The starting design was a nanobody with no reliably predicted position on its target, a DUF4180 domain-containing protein from Actinomycetes. All structures and binding outcomes here were computed, not measured.

Target sequence: MADVLEERAGVPVLVCDPAGPPVATTEQALDLIGGAAWGGAQVVALPAERLDPSFFALGTRFAGDVMQKFVNYRLRLVVVGDISAHLAASGALRALVAESNRHEHIWFVPDLAALDARLAA

Starting nanobody: QVKLQESGGGLVQPGESLTLSCAVSVRLFTSYTVGWYRQAPGKQREMVASISSRGSTTYLDSVKGRFTVSRDNTKNTVKLQMNSLKPEDTAIYYCNAYRKVPYDYDEYWGQGTQVTVSS

Predicted starting complex, target first:
Amino acid sequence: MADVLEERAGVPVLVCDPAGPPVATTEQALDLIGGAAWGGAQVVALPAERLDPSFFALGTRFAGDVMQKFVNYRLRLVVVGDISAHLAASGALRALVAESNRHEHIWFVPDLAALDARLAA
Amino acid sequence: QVKLQESGGGLVQPGESLTLSCAVSVRLFTSYTVGWYRQAPGKQREMVASISSRGSTTYLDSVKGRFTVSRDNTKNTVKLQMNSLKPEDTAIYYCNAYRKVPYDYDEYWGQGTQVTVSS
Repeated sequence: MADVLEERAGVPVLVCDPAGPPVATTEQALDLIGGAAWGGAQVVALPAERLDPSFFALGTRFAGDVMQKFVNYRLRLVVVGDISAHLAASGALRALVAESNRHEHIWFVPDLAALDARLAA
Repeated sequence: QVKLQESGGGLVQPGESLTLSCAVSVRLFTSYTVGWYRQAPGKQREMVASISSRGSTTYLDSVKGRFTVSRDNTKNTVKLQMNSLKPEDTAIYYCNAYRKVPYDYDEYWGQGTQVTVSS
């Protein structure tokens, strides 16, 4: 399976395959960003299971590093999927997710239907 | 240097009460949200109670009405009053503190204190 560039609610979205390679390092995140930008995406919809668990452990700073790269390259990141186990384990993560969802650059949504609804709003 | 130190754990019988205390050695304590988490053997850590910098509280459903979290901003402490304890409350209880920083959150954990409610 492969990541697929799709138009969703009028927006070019790279819909990443859950079975694709992990994103566990800044270099892997930059590889994803580079491919998305070159393909013309404005949004990367990345399944939560592609992200290394360190993304959800905020003491590692990996989430902050990845998010900053997306902002710097003017790409929006949407993490798609059920992260309830991570949210139950970390108040800091719950706060980050709530704040991110109030803004435009980084979103956490349960599924692609929720992404579509937010993009149309 | 940030340090969270829990105290007040122990062995109790069902129906008894315990008070856990967390001393939070941090500058700008009033900017932190402080919470209590617990982890029983073989289970994932879960939030039990949380108190925001503004004093707003949140509780795990199974402890509502039995547990009360409070903070003392003059002593940099957060307490968890645990009433009507049940065997299923047996766990290691951790203090957690976090605050927003640019593009991230500072988050700190204590070492944990054991609470055992005899079955």

Residues are numbered sequentially along each chain, not by an antibody scheme. Each variant made one change to the binder and was compared with the parent sequence, the best design up to that point.

## Variant 1: Y98G

With Y98G in place, the binder was predicted to bind worse. The change traded an aromatic residue in the CDR3 loop for flexible glycine, but neither version was placed reliably enough for contacts to explain the result.

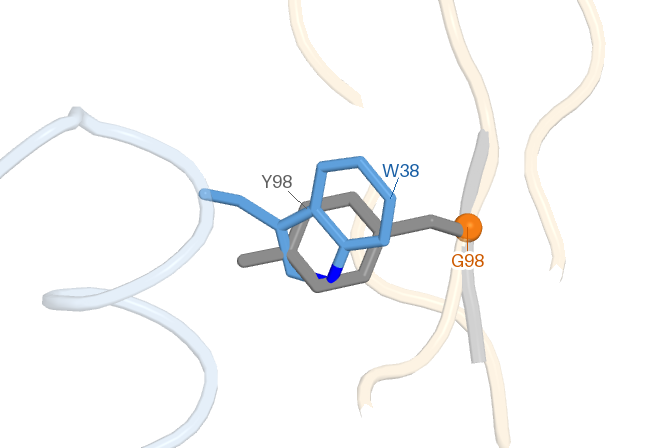
Y98G near target W38, with the old binder laid onto the new pose (old side chain gray, new orange, target residues blue). Each close-up shows one of several predicted models, with close polar atoms joined by dashes; the text follows the consensus of the predictions, so the two can differ.

## Variant 2: Y105F

Predicted engagement of the target by the Y105F variant waned. This CDR3 change kept the ring and removed its hydroxyl. The binding position remained uncertain, leaving the cause unclear.

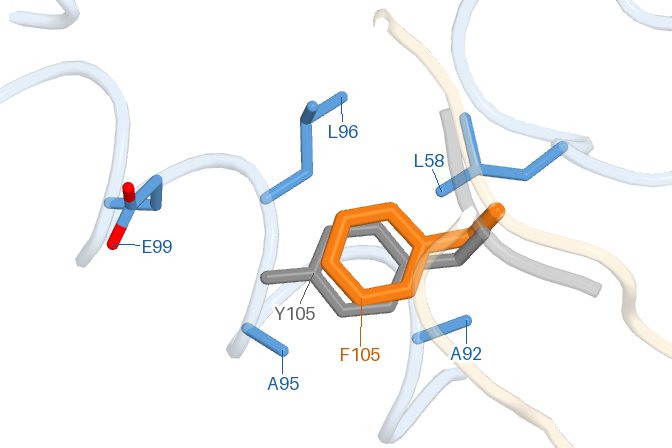
Y105F with target L58, A92, A95, L96 and E99.

## Variant 3: Y105W

The Y105W variant was expected to bind better. The nanobody now took a defined position, with W105 resting against target L58, A95 and L96 and its backbone hydrogen-bonding to target R61. The larger indole ring probably covered this nonpolar, helical surface more fully than tyrosine or phenylalanine could. Y105W entered the parent sequence.

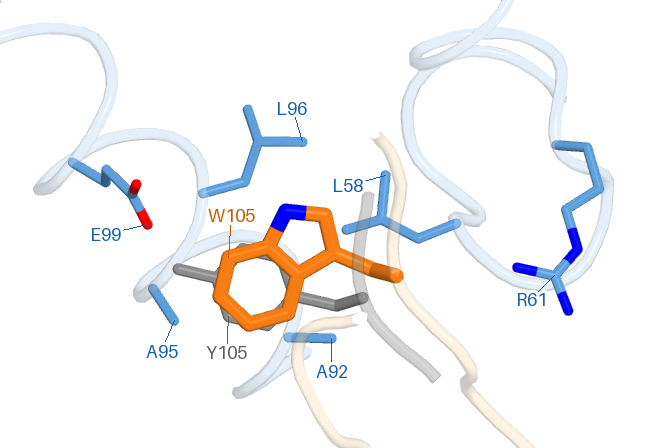
Y105W with target L58, R61, A92, A95, L96 and E99.

## Variant 4: K100E

With K100E in place, modelled binding was far worse. In CDR3, K100 had lain against target E99, whereas the variant had no dependable placement. Putting a negative charge beside that glutamate may have caused repulsion.

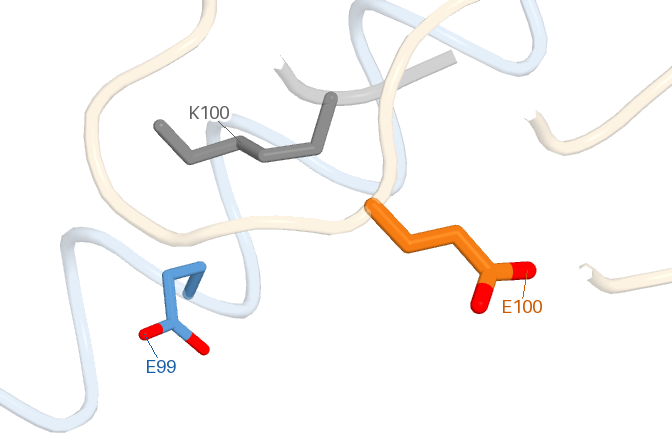
K100E with target E99.

## Variant 5: V34A

Computed engagement by the V34A variant intensified. Neither valine nor alanine at this CDR1 position made steady contact with the target, and binder Y98 lost its packing against target A95, so the contacts did not explain the gain. The smaller side chain may have acted indirectly, through the nanobody's own fold. V34A joined Y105W in the parent sequence.

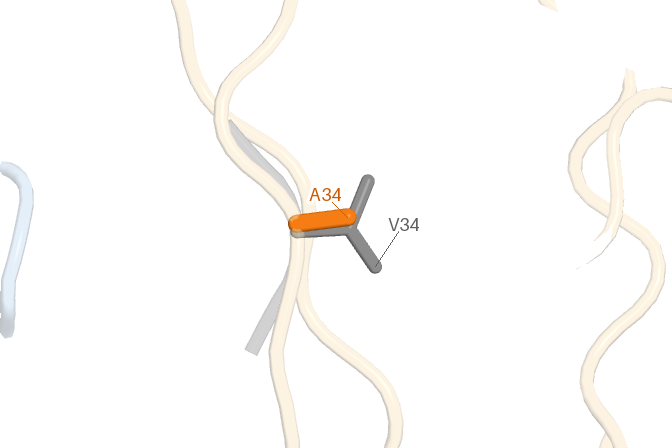
V34A, with no target residue close enough to be drawn.

## Variant 6: K100Y

For K100Y, the prediction was much weaker binding. Lysine's contact with target E99 gave way to an uncertain arrangement. Since both neutral tyrosine and acidic glutamate fared badly, repulsion alone seemed an incomplete explanation: lysine's positive charge or flexible reach probably mattered.

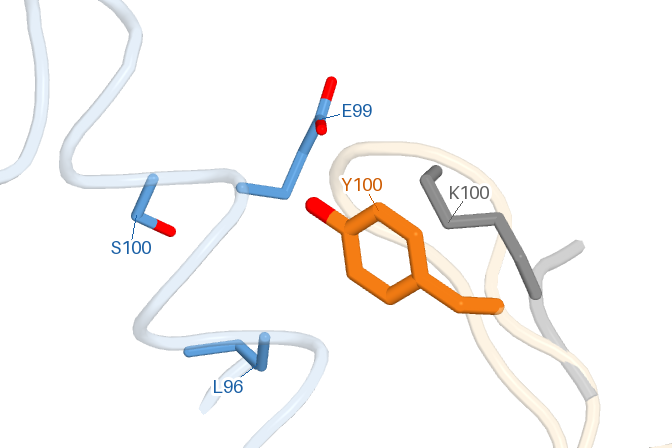
K100Y with target L96, E99 and S100.

## Variant 7: Y98T

With Y98T in place, the binder was expected to bind far worse. Y98 had hydrogen-bonded to the backbone of target G91 and lain against target G91 and A92, small residues that let a ring approach closely. Threonine also has a hydroxyl but was probably too short, and no clear binding position emerged.

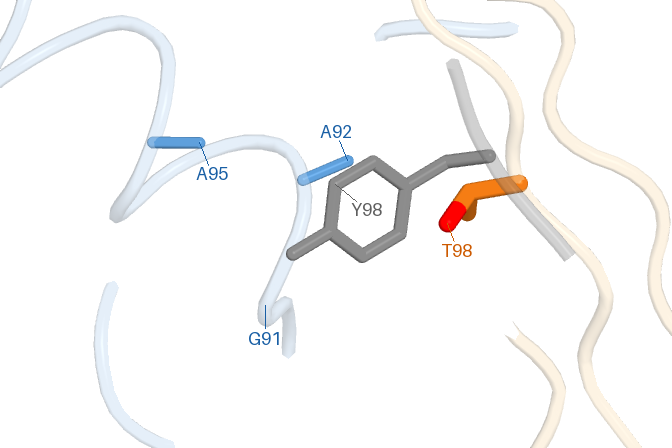
Y98T with target G91, A92 and A95.

## Variant 8: D106Y

Modelled engagement by the D106Y variant fell sharply. D106, in CDR3, had formed a salt bridge with target R61. Bulky, uncharged tyrosine could not replace that charge pairing, which may explain why the complex became poorly defined.

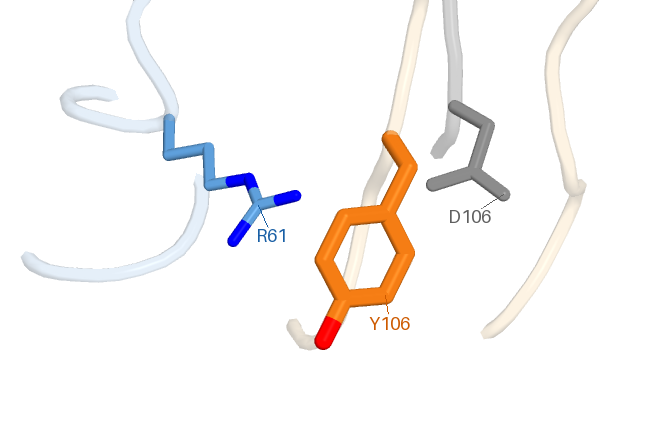
D106Y with target R61.

## Variant 9: E107L

The E107L variant came out far worse in predicted binding. E107, also in CDR3, had hydrogen-bonded to the target's S90 and L58 backbone while touching its A92. With leucine, the binder could not be placed reliably, suggesting that nonpolar packing was no substitute for an acidic group here.

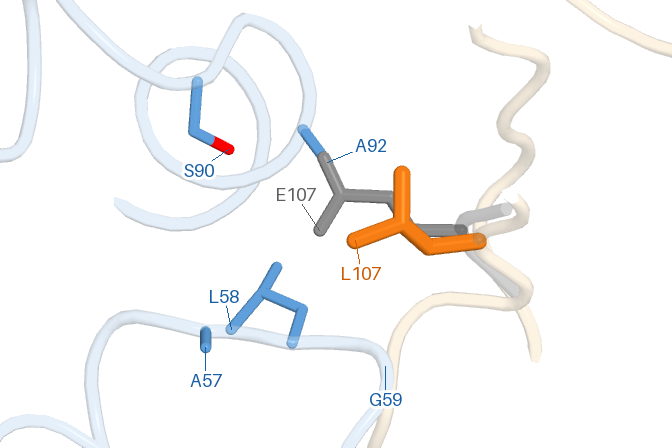
E107L laid onto the earlier design's pose, with target A57, L58, G59, S90 and A92.

## Variant 10: W105F

With W105F in place, computed binding was much weaker. Tryptophan had spanned target L58, A95 and L96, while phenylalanine left the binder's position unresolved. A hydrophobic ring alone was apparently not enough, perhaps because it covered less surface.

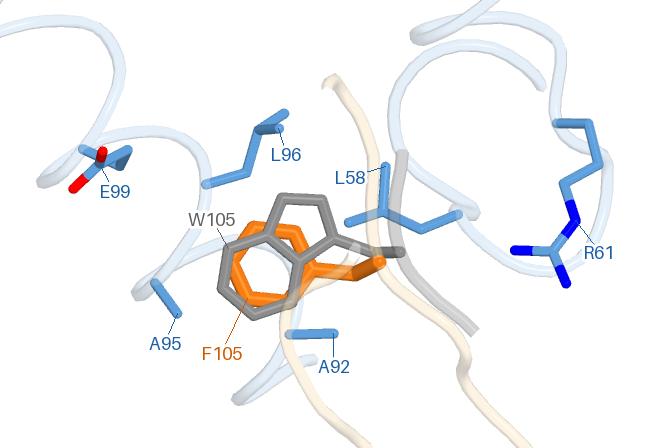
W105F with target L58, R61, A92, A95, L96 and E99.

## Variant 11: W105Y

Predicted engagement by the W105Y variant weakened. The restored tyrosine still met target L58, A95 and L96, but its backbone lacked the hydrogen bond to target R61. Elsewhere, binder D104 lost its salt bridge to that arginine, and binder Y98 and E107 lost their hydrogen bonds to the target backbone at G91 and L58, respectively. Tryptophan thus seemed to hold the surrounding loop in position for polar contacts, and it stayed in the parent sequence.

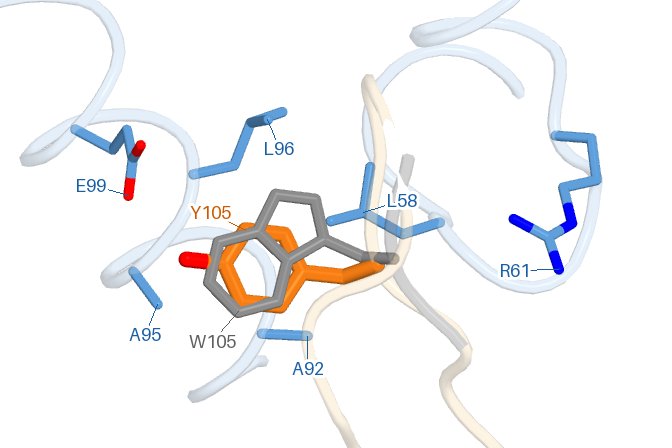
W105Y with target L58, R61, A92, A95, L96 and E99.

## Variant 12: Y98Q

For Y98Q, the computed result was far poorer binding. Tyrosine's fit against target G91 and A92 was replaced by an uncertain placement. Glutamine reaches farther than threonine and can hydrogen-bond, so the missing ring was a likely cause.

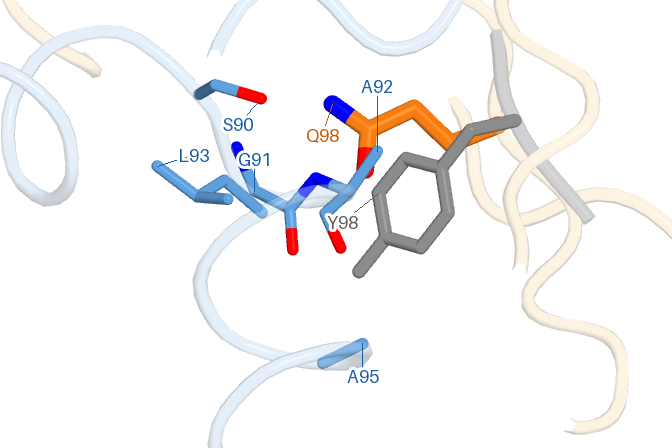
Y98Q laid onto the earlier design's pose, with target S90, G91, A92, L93 and A95.

## Variant 13: Y108G

With Y108G in place, the binder was predicted to bind far worse. Y108 had only grazed target R61, too little to explain why the variant lost its defined position. Glycine may have loosened CDR3 or removed support within the nanobody.

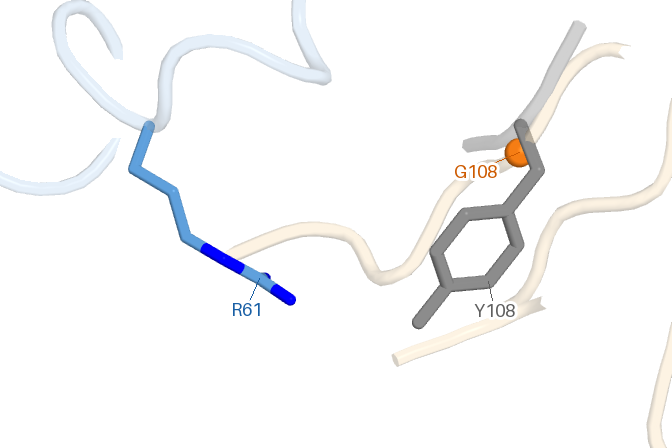
Y108G with target R61.

## Variant 14: D104E

Expected engagement by the D104E variant dropped steeply. D104, in CDR3, had formed a salt bridge with target R61. Glutamate kept the charge and added just one methylene, yet no reliable complex emerged, suggesting that this pairing depended on precise geometry.

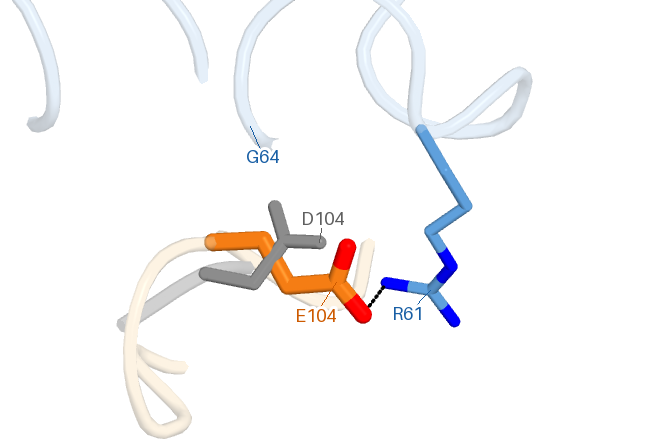
D104E with target R61 and G64.

## Variant 15: Y98E

The Y98E variant was modelled as a much weaker binder. It had no settled position to replace tyrosine's hold on target G91 and A92. Those residues offered no positive charge, so burying a carboxylate against them was probably costly, on top of losing the ring.

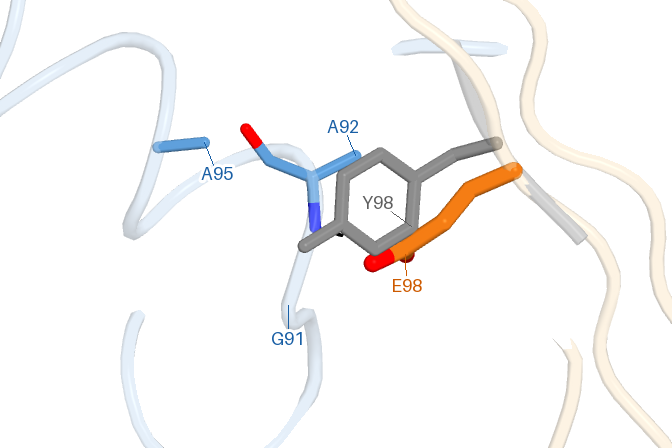
Y98E with target G91, A92 and A95.

## Variant 16: Y98N

With Y98N in place, expected binding was far poorer. The placement was uncertain, and asparagine was probably too small to cover target G91 and A92 as tyrosine had. Like glycine, threonine, glutamine and glutamate, it removed the whole phenol group, so the roles of ring and hydroxyl were not cleanly separated.

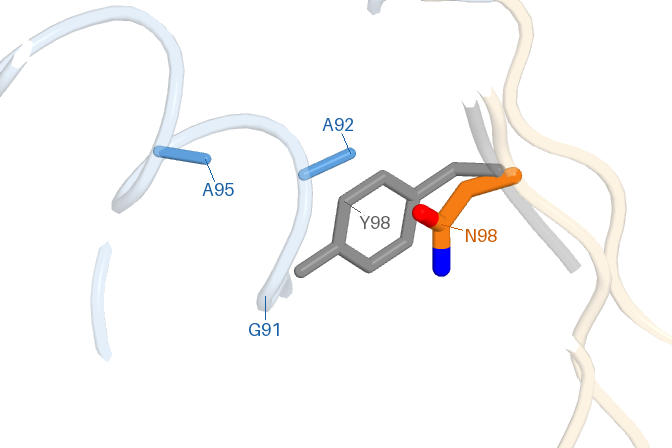
Y98N with target G91, A92 and A95.

## Variant 17: E107D

Predicted engagement by the E107D variant intensified greatly. Aspartate nestled against target L58 and A92, without glutamate's hydrogen bonds to the target's S90 and L58 backbone. Meanwhile, Y37 in the binder's framework gave up packing against target S90 and gained a hydrogen bond to target R94. The shorter acid may have let the nanobody seat more favorably while keeping the polarity that leucine lacked. E107D was carried forward.

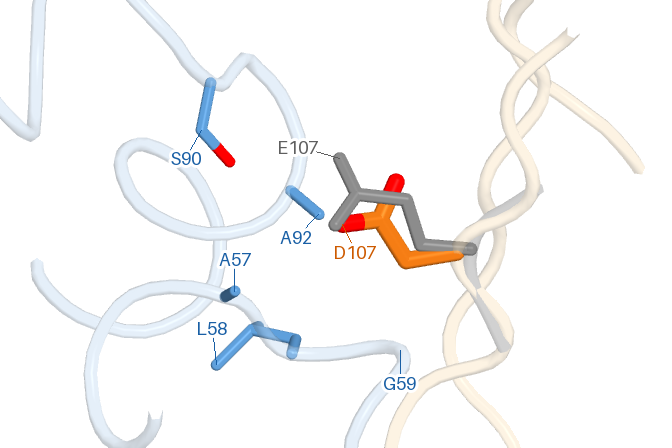
E107D with target A57, L58, G59, S90 and A92.

## The resulting design

The best design combined V34A, Y105W and E107D. It was predicted to bind far better than the starting nanobody, through a well-defined interface.

Final sequence: QVKLQESGGGLVQPGESLTLSCAVSVRLFTSYTAGWYRQAPGKQREMVASISSRGSTTYLDSVKGRFTVSRDNTKNTVKLQMNSLKPEDTAIYYCNAYRKVPYDWDDYWGQGTQVTVSS

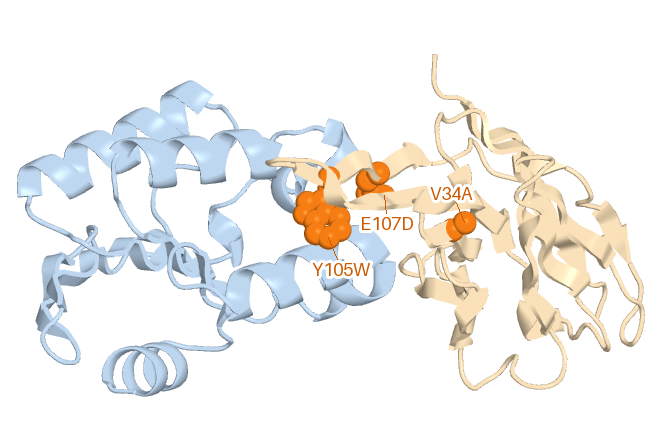
The whole final complex, with the target pale blue, the binder pale orange and the side chains changed by V34A, Y105W and E107D as orange spheres.

## What this target wanted from a binder

The predictions favored a CDR3 that combined aromatic packing with short acidic side chains. Binder position 105 did best with tryptophan against target L58, A95 and L96, and position 98 with tyrosine over target G91 and A92. Binder D104 and D106 formed salt bridges with target R61, D107 fitted against target L58 and A92, and K100 lay beside the oppositely charged target E99.

The binder's framework also took part, although these residues were never varied. Y37 touched target A89 and hydrogen-bonded to the target's R94 and G91 backbone, R45 bonded to the backbone of target A89, and M47 paired backbone to backbone with target A88. With little or no direct contact, alanine was still preferred to valine at binder position 34, and tyrosine to glycine at 108.

In the binder, the predictions argued against smaller rings at 105, glycine or nonaromatic polar residues at 98, and removing the charge at 100, 106 or 107 or reversing it at 100. They also argued against treating the acids as interchangeable: at both 104 and 107, aspartate was strongly favored over glutamate.